# Designing a minibinder for NHP2-like protein 1

The target, NHP2-like protein 1: MTAESDVNPKAYPLADATLTKTILDLVQQAANYKQLRKGANEATKTLNRGIAEFIVMAADAEPLEIILHLPLLCEDKNVPYVFVRSKQALGRACGVSRPVIATSVTIKEGSQLKPQIQSVQMAIERLLNVSVLRSRHKYYFKFYI

The starting binder, 63 residues long: MLTKEEEIEYLKRLYLELRKSMYLFMEYDPGYSEEDKKEYEEILESLKKKYFKKIEEIKKENE

Co-folded model of the target and the binder:
Amino acid sequence: MTAESDVNPKAYPLADATLTKTILDLVQQAANYKQLRKGANEATKTLNRGIAEFIVMAADAEPLEIILHLPLLCEDKNVPYVFVRSKQALGRACGVSRPVIATSVTIKEGSQLKPQIQSVQMAIERLLNVSVLRSRHKYYFKFYI
Amino acid sequence: MLTKEEEIEYLKRLYLELRKSMYLFMEYDPGYSEEDKKEYEEILESLKKKYFKKIEEIKKENE
Repeated sequence: MTAESDVNPKAYPLADATLTKTILDLVQQAANYKQLRKGANEATKTLNRGIAEFIVMAADAEPLEIILHLPLLCEDKNVPYVFVRSKQALGRACGVSRPVIATSVTIKEGSQLKPQIQSVQMAIERLLNVSVLRSRHKYYFKFYI
Repeated sequence: MLTKEEEIEYLKRLYLELRKSMYLFMEYDPGYSEEDKKEYEEILESLKKKYFKKIEEIKKENE
């Protein structure tokens, strides 16, 4: 059994180790710049209100089903989204002593983080945009049925 | 690939899974406010209308 067999297949897309570090470093900086909302409730609200730059979720949320509306909302709002393996690591990046299962990096006009945010958005979109968006979109949602 | 009927069923299941996930989350969040509940219900209603509209468009293709 490999470490990848422990990840719920619905936690798609999953960032590799290198991208995870980049994402978590950016999340920490976003917290310092007050461009971060913590928690699935806050992430949901930023998506509805159109202020999310991208969404980070934890693949080890228990149960995972409590955050699965977020990928669907992100698809509806055309917002990049990605899973990292560890809610503990995401919590530490957010600057809190508890696990965090979802977070939202928010839009801030004139932000000094914009180049880094754009770089992460492009990396996430490469994970989501392999070669055929419509076929991949249907394949992705097949796991929900 | 997918027939019209399969696409319609797929869209219905997507909405139901989204709804299920949001209600499960509301059960897990003890700080859930009435304002949050109202916002979530508005989200669900908007998505229901969007998916239902897509379903109607599929039904009208080739007719």

The site is a mostly helical face of the target. It includes nonpolar Pro63, Ile66, Leu72, Leu73 and Phe141, polar Asn41, Thr44, Asn48 and His69, and charged Lys45, Arg49, Glu75 and Asp76. The binder meets it with two helices. All structures and binding effects here are computational predictions, with no experimental measurement behind them.

Mutations are always in the binder. Each design is built on the current lead, initially the starting binder, and compared with it.

1. Does the design with Glu17 to Arg, Phe25 to Ile and Asp29 to Asn gain or lose affinity? It is predicted to lose affinity, and the mutations are dropped. In the current lead, Glu17 rests against the target's Tyr144, Phe25 lies across Ala40, Asn41, Ile66 and His69, and Asp29 grazes Asn41. The variant cannot be placed reliably, so its contacts are unknown and no single mutation can be blamed.

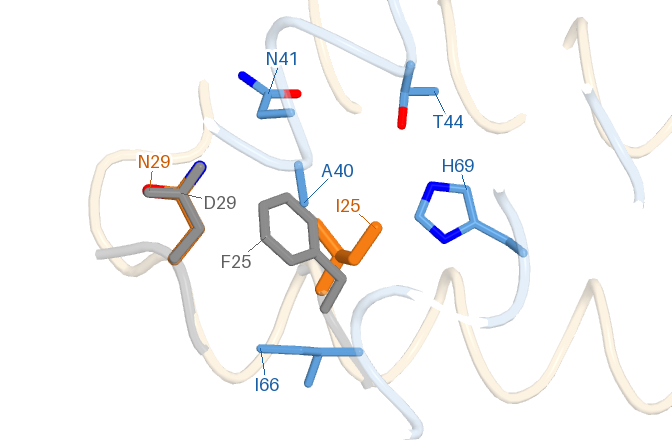
Phe25 to Ile and Asp29 to Asn, with old side chains gray, new ones orange, and target residues including Asn41, Ile66 and His69 blue. Only one of the repeated predictions is pictured each time, with dashes for its possible hydrogen bonds; a bond that most other predictions lack is treated as absent in the text.

2. Is the interaction likely to be reinforced by Tyr40 to Phe and Lys50 to Asp? No, it is predicted to be undermined, so the current lead stays. Phe40 still touches the target's Thr44 but lacks the hydroxyl that hydrogen bonds to Asn41. Lys50 forms a salt bridge with the target's Asp76, whereas Asp50 puts a negative charge beside it. That repulsion is a plausible cost, though the mutations are not tested separately.

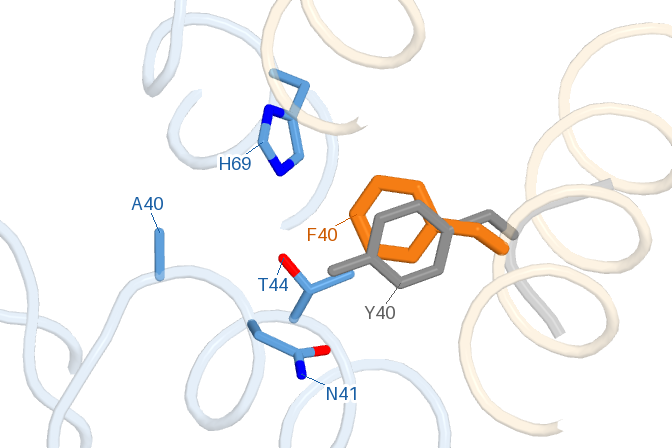
Tyr40 to Phe, near the target's Asn41, Thr44 and His69.

3. How does binding shift, if at all, with Leu14 to Arg, Ile43 to Ser and Glu61 to Arg? Predicted binding shifts upward, and this design becomes the current lead. Leu14 makes nonpolar contact with the target's Leu72 and Phe141. Arg14 instead hydrogen bonds to the Leu72 backbone and forms salt bridges with Glu75 and Asp76. Ser43 hydrogen bonds to Asn48, which Ile43 simply leans on, while position 61 makes no lasting contact either way. A long, positive side chain suits the acidic patch, making Arg14 a likely but unproven contributor.

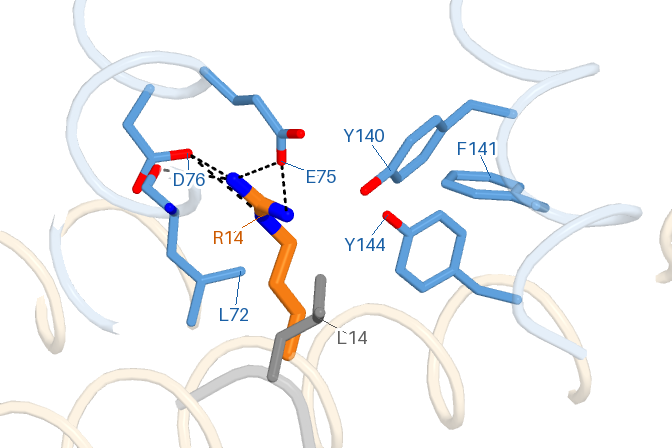
Leu14 to Arg, near the target's Leu72, Glu75, Asp76 and Phe141.

4. Is affinity gained or lost with Leu18 to Val, Ser21 to Gln and Met26 to Arg? A large loss is predicted, and none is kept. Leu18 sits against the target's Leu72 and Leu73, Ser21 nestles against His69, and Met26 has no regular partner. The variant has no dependable modelled position. Valine may be too short to reach the leucines, or glutamine too large for the space beside His69.

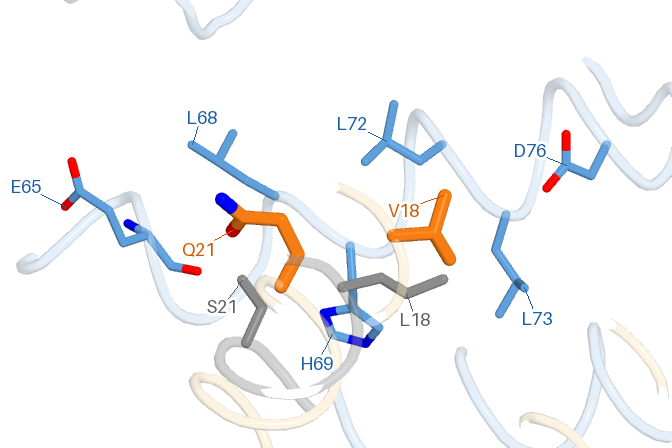
Ser21 to Gln and Leu18 to Val, near the target's His69, Leu72 and Leu73.

5. Are Phe25 to Ile and Tyr28 to Leu likely to strengthen the interaction? No, they are predicted to weaken it greatly, and the current lead stands. Phe25 covers the target's Ala40, Asn41, Thr44 and His69, while Tyr28 lies on Pro63 and Ile66. Replacing both rings with smaller side chains may remove too much contact at once, but the variant's placement is too uncertain to show this.

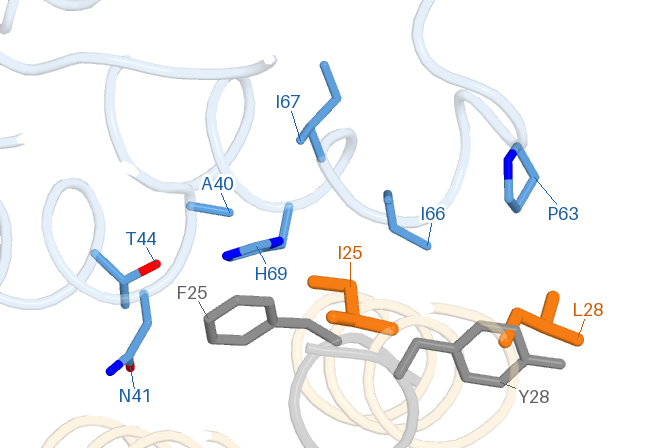
Phe25 to Ile and Tyr28 to Leu, near the target's Asn41, Pro63, Ile66 and His69.

6. Which way does binding move with Glu6 to Phe, Leu18 to Asp and Tyr51 to Leu? It moves sharply downward in the prediction, so the design is discarded. Glu6 has no steady partner, Leu18 meets the target's Leu72 and Leu73, and Tyr51 hydrogen bonds to Asp76. No trustworthy complex emerges for the variant. Chemically, aspartate is a poor match for a leucine surface, and Leu51 has no hydroxyl to offer Asp76.

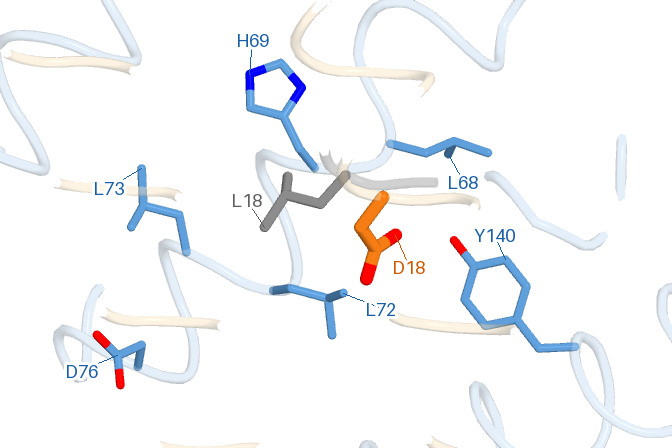
Leu18 to Asp, near the target's Leu72, Leu73 and Asp76.

7. Does the binder gain or lose affinity with Pro30 to Leu and Ser43 to Ile? It gains predicted affinity, and both mutations enter the current lead. The restored Ile43 rests on the target's Asn48, giving up serine's hydrogen bond, while loop position 30 stays without a steady contact. The binder repositions, bringing its Glu39 to the target's Lys45 and Asn48, and its Leu47 to Leu73. The gain may come from this new seating, which either mutation could cause.

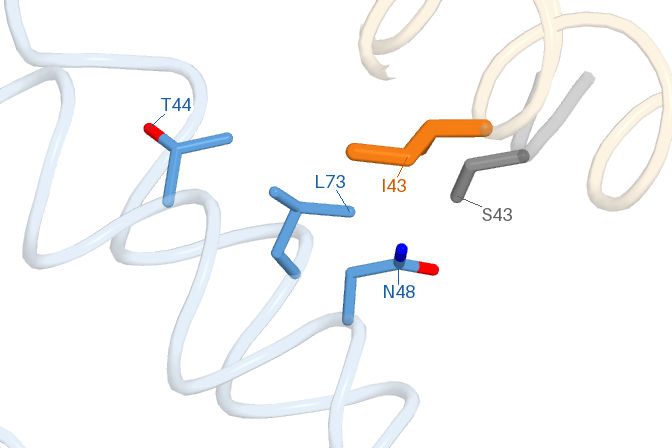
Ser43 to Ile, near the target's Thr44, Asn48 and Leu73.

8. On this new background, are Phe25 to Ile and Tyr28 to Leu likely to reinforce the interaction? No, it is again predicted to be badly undermined, and neither is kept. The binder shifts, and Ile25 touches the target's Ile66 and His69 but not Ala40, Asn41 or Thr44, which Phe25 reaches. Leu28 loses Pro63 and only brushes Ile66. The binder's Leu18 also leaves Leu73. Thinner coverage of these nonpolar surfaces probably explains the loss.

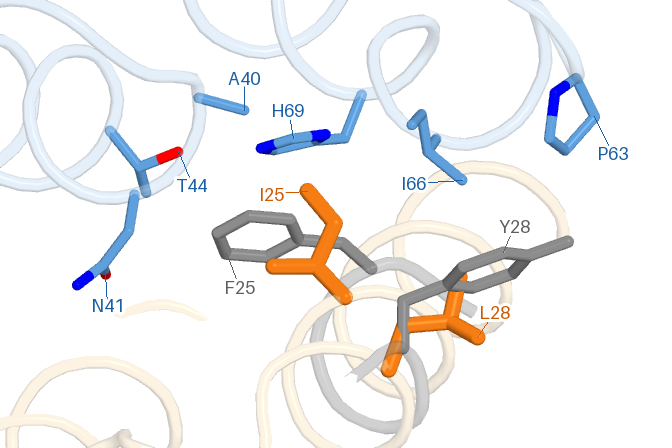
Phe25 to Ile and Tyr28 to Leu, near the target's Thr44, Pro63, Ile66 and His69.

9. What happens to binding with Asp36 to Glu, Glu39 to Ile and Tyr40 to Phe? Computed binding falls steeply, and the current lead is unchanged. Beforehand, Asp36 and Glu39 form salt bridges with the target's Lys45 and Arg49 respectively, and Tyr40 touches Thr44. Afterward, none of the three positions holds a contact, and the displaced binder also loses the bridge from its Arg14 to Asp76. The acidic pair may help anchor the second helix against this basic patch.

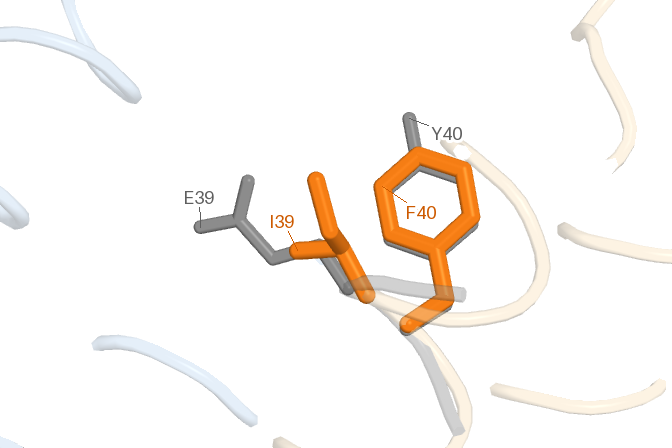
Tyr40 to Phe and Glu39 to Ile, with the old binder laid onto the new pose and no target residue close enough to draw.

10. Does the design with Glu17 to Ser and Tyr28 to Phe gain or lose affinity? Neither; predicted affinity is about the same, so the current lead stays. Ser17 only skims the target's Leu72, which Glu17 lies against. Phe28 keeps tyrosine's contacts with Pro63 and Ile66, suggesting that the ring matters here and the hydroxyl is dispensable.

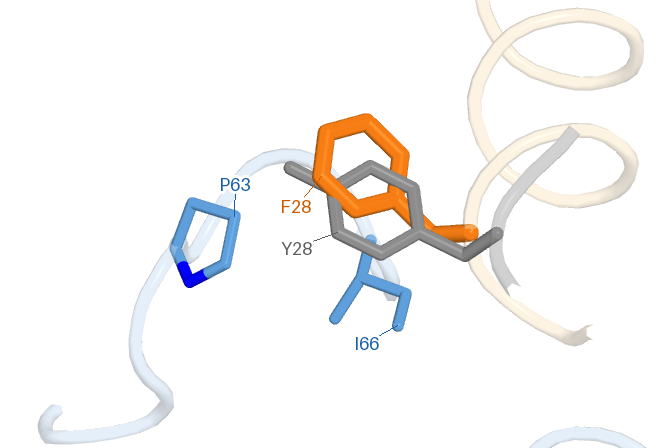
Tyr28 to Phe, beside the target's Pro63 and Ile66.

11. Is the interaction likely to be reinforced by Leu18 to Ile and Leu44 to Ile? Yes, it is predicted to be reinforced, giving a new current lead. Ile18 keeps leucine's contacts with the target's His69, Leu72 and Leu73, and position 44 engages the target in neither design. As the binder resettles, its Arg14 lies against Leu72 and its Ser21 hydrogen bonds to the backbone of Glu65 and Leu68, though Phe25 leaves Thr44 and His69. Changed branching at the same size may seat the first helix more closely.

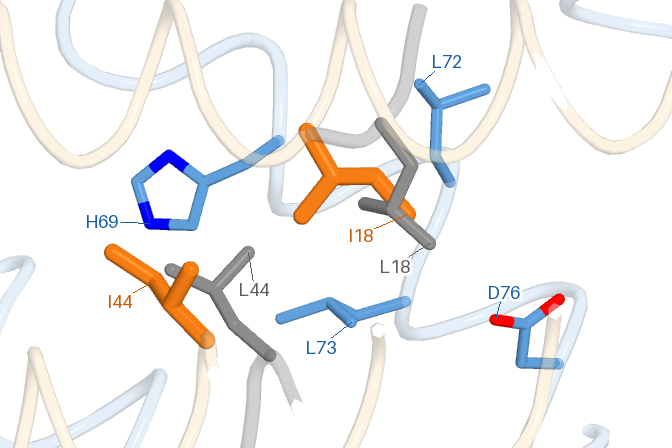
Leu18 to Ile and Leu44 to Ile, with the target's His69, Leu72, Leu73 and Asp76.

12. How does binding respond to Phe25 to Ile and Tyr51 to Asn? It is predicted to drop a long way, and both are set aside. Phe25 contacts the target's Ala40, Asn41 and Ile66, and Tyr51 hydrogen bonds to Asp76. Asparagine may be too short to keep that bond, but the variant cannot be positioned with confidence, leaving the cause open.

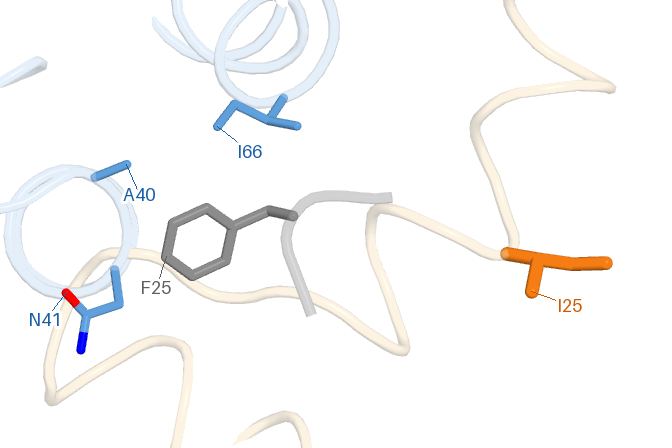
Phe25 to Ile, with the variant laid onto the earlier design's pose near the target's Ala40, Asn41 and Ile66.

13. Is affinity gained or lost with Leu2 to Met, Phe25 to Ile and Tyr40 to Val? A gain is predicted, and all three join the current lead. Ile25 keeps the target's Ile66 but gives up Ala40 and Asn41. Val40 loses tyrosine's hydrogen bonds to Thr44 and His69 and just grazes Asn41, which the binder's Tyr32 now rests against. Position 2 has no steady contact before or after. These contacts do not readily explain the gain, but they show that Ile25 can be accommodated, so its earlier losses may depend on the surrounding sequence.

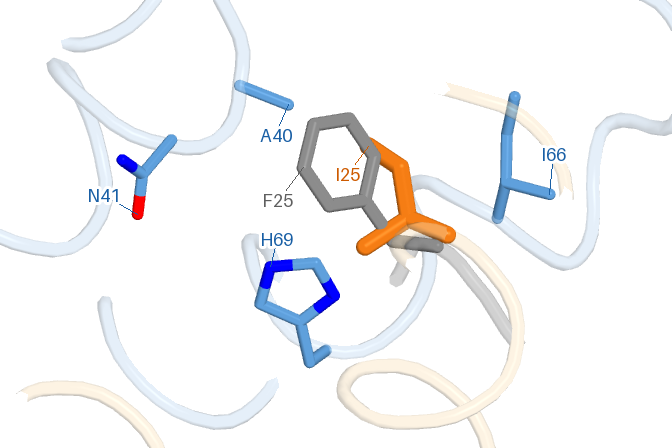
Phe25 to Ile, near the target's Ala40, Asn41, Ile66 and His69.

14. Are Ser46 to Glu and Ile58 to Ala likely to help the interaction? No, they are expected to harm it severely, and the current lead holds. Neither original residue has a steady target contact, and afterward Glu46 merely brushes Asn48 while Ala58 remains apart. The interface offers no clear explanation. Shrinking Ile58 might loosen the binder's own fold.

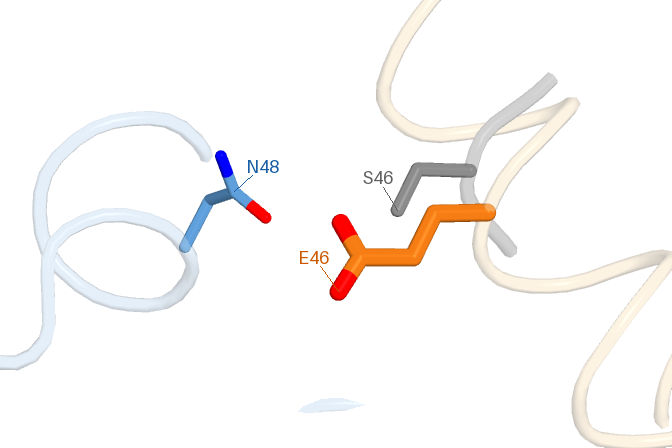
Ser46 to Glu, near the target's Asn48.

15. Where does binding go when Glu17 to Thr accompanies Ser46 to Glu and Ile58 to Ala? Predicted binding goes far below that of the current lead, which is retained. Thr17 sits more fully on the target's Leu72 than Glu17 does, and positions 46 and 58 make no lasting contact. The binder's Ser21 swaps a backbone hydrogen bond from Leu68 to Ile66. The contacts hardly account for the loss, but the shared outcome with the previous design points to Glu46, Ala58 or both.

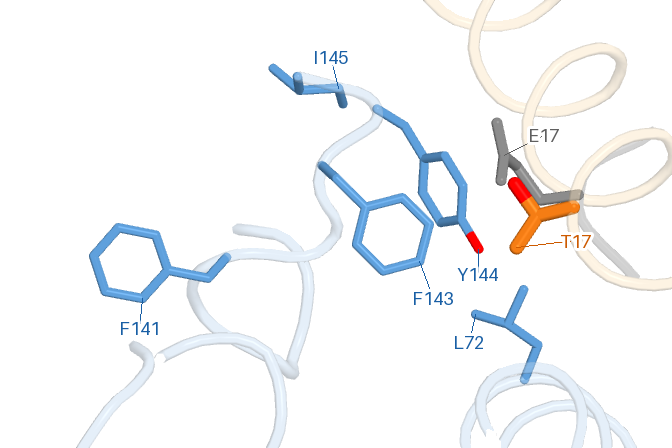
Glu17 to Thr, near the target's Leu72, Phe141 and Tyr144.

16. Does the design with Tyr10 to Arg, Ile18 to Val and Leu24 to Met gain or lose affinity? It is predicted to lose a great deal, and it is not adopted. Tyr10 lies on the target's Phe141, Ile18 on His69, Leu72 and Leu73, and Leu24 on Glu65 and Ile66. The variant yields no reliable arrangement. Disturbing all these nonpolar contacts may loosen the first helix, and valine at 18 again appears in a losing design, though never alone.

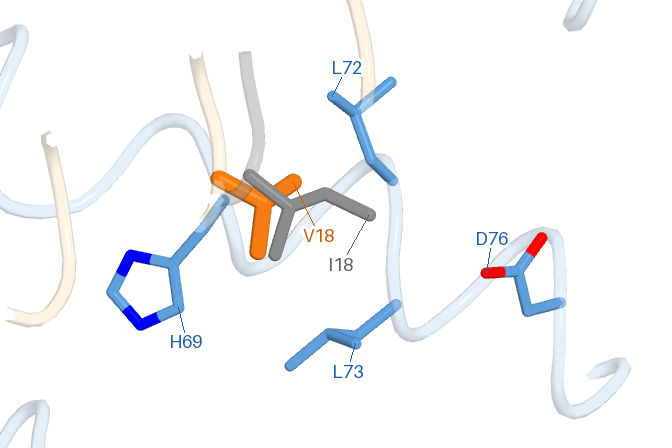
Ile18 to Val, near the target's His69, Leu72 and Leu73.

Design 13 is the best overall, with a confidently modelled interface and far better predicted binding than the start: MMTKEEEIEYLKRRYLEIRKSMYLIMEYDLGYSEEDKKEVEEIIESLKKKYFKKIEEIKKRNE

It carries Leu2 to Met, Leu14 to Arg, Leu18 to Ile, Phe25 to Ile, Pro30 to Leu, Tyr40 to Val, Leu44 to Ile and Glu61 to Arg.

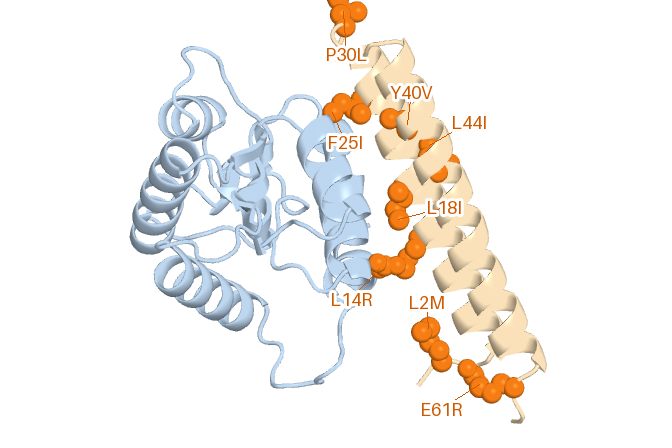
The final complex, with the target pale blue, the binder pale orange and side chains that differ from the start as orange spheres.

What does this target want from a binder? Since mutations come in groups, each preference is an inference. On the first helix, the predictions favor arginine at 14 for the target's Glu75 and Asp76, isoleucine or leucine at 18 for Leu72 and Leu73, and a small serine at 21 to hydrogen bond around His69. They also favor aromatic rings at 10 for Phe141 and at 28 for Pro63, with nonpolar side chains at 24 and 25 covering Ile66. On the second helix, they favor Asp36 and Glu39 opposite the target's Lys45 and Arg49, and Tyr51 reaching Asp76.

The predictions discourage valine or aspartate at 18, a negative charge at 50, and replacing Tyr51 or the acidic pair. They also count against combining Glu46 with Ala58, or Ile25 with Leu28. Isoleucine at 25 is favored only in the final background, alongside Met2 and Val40.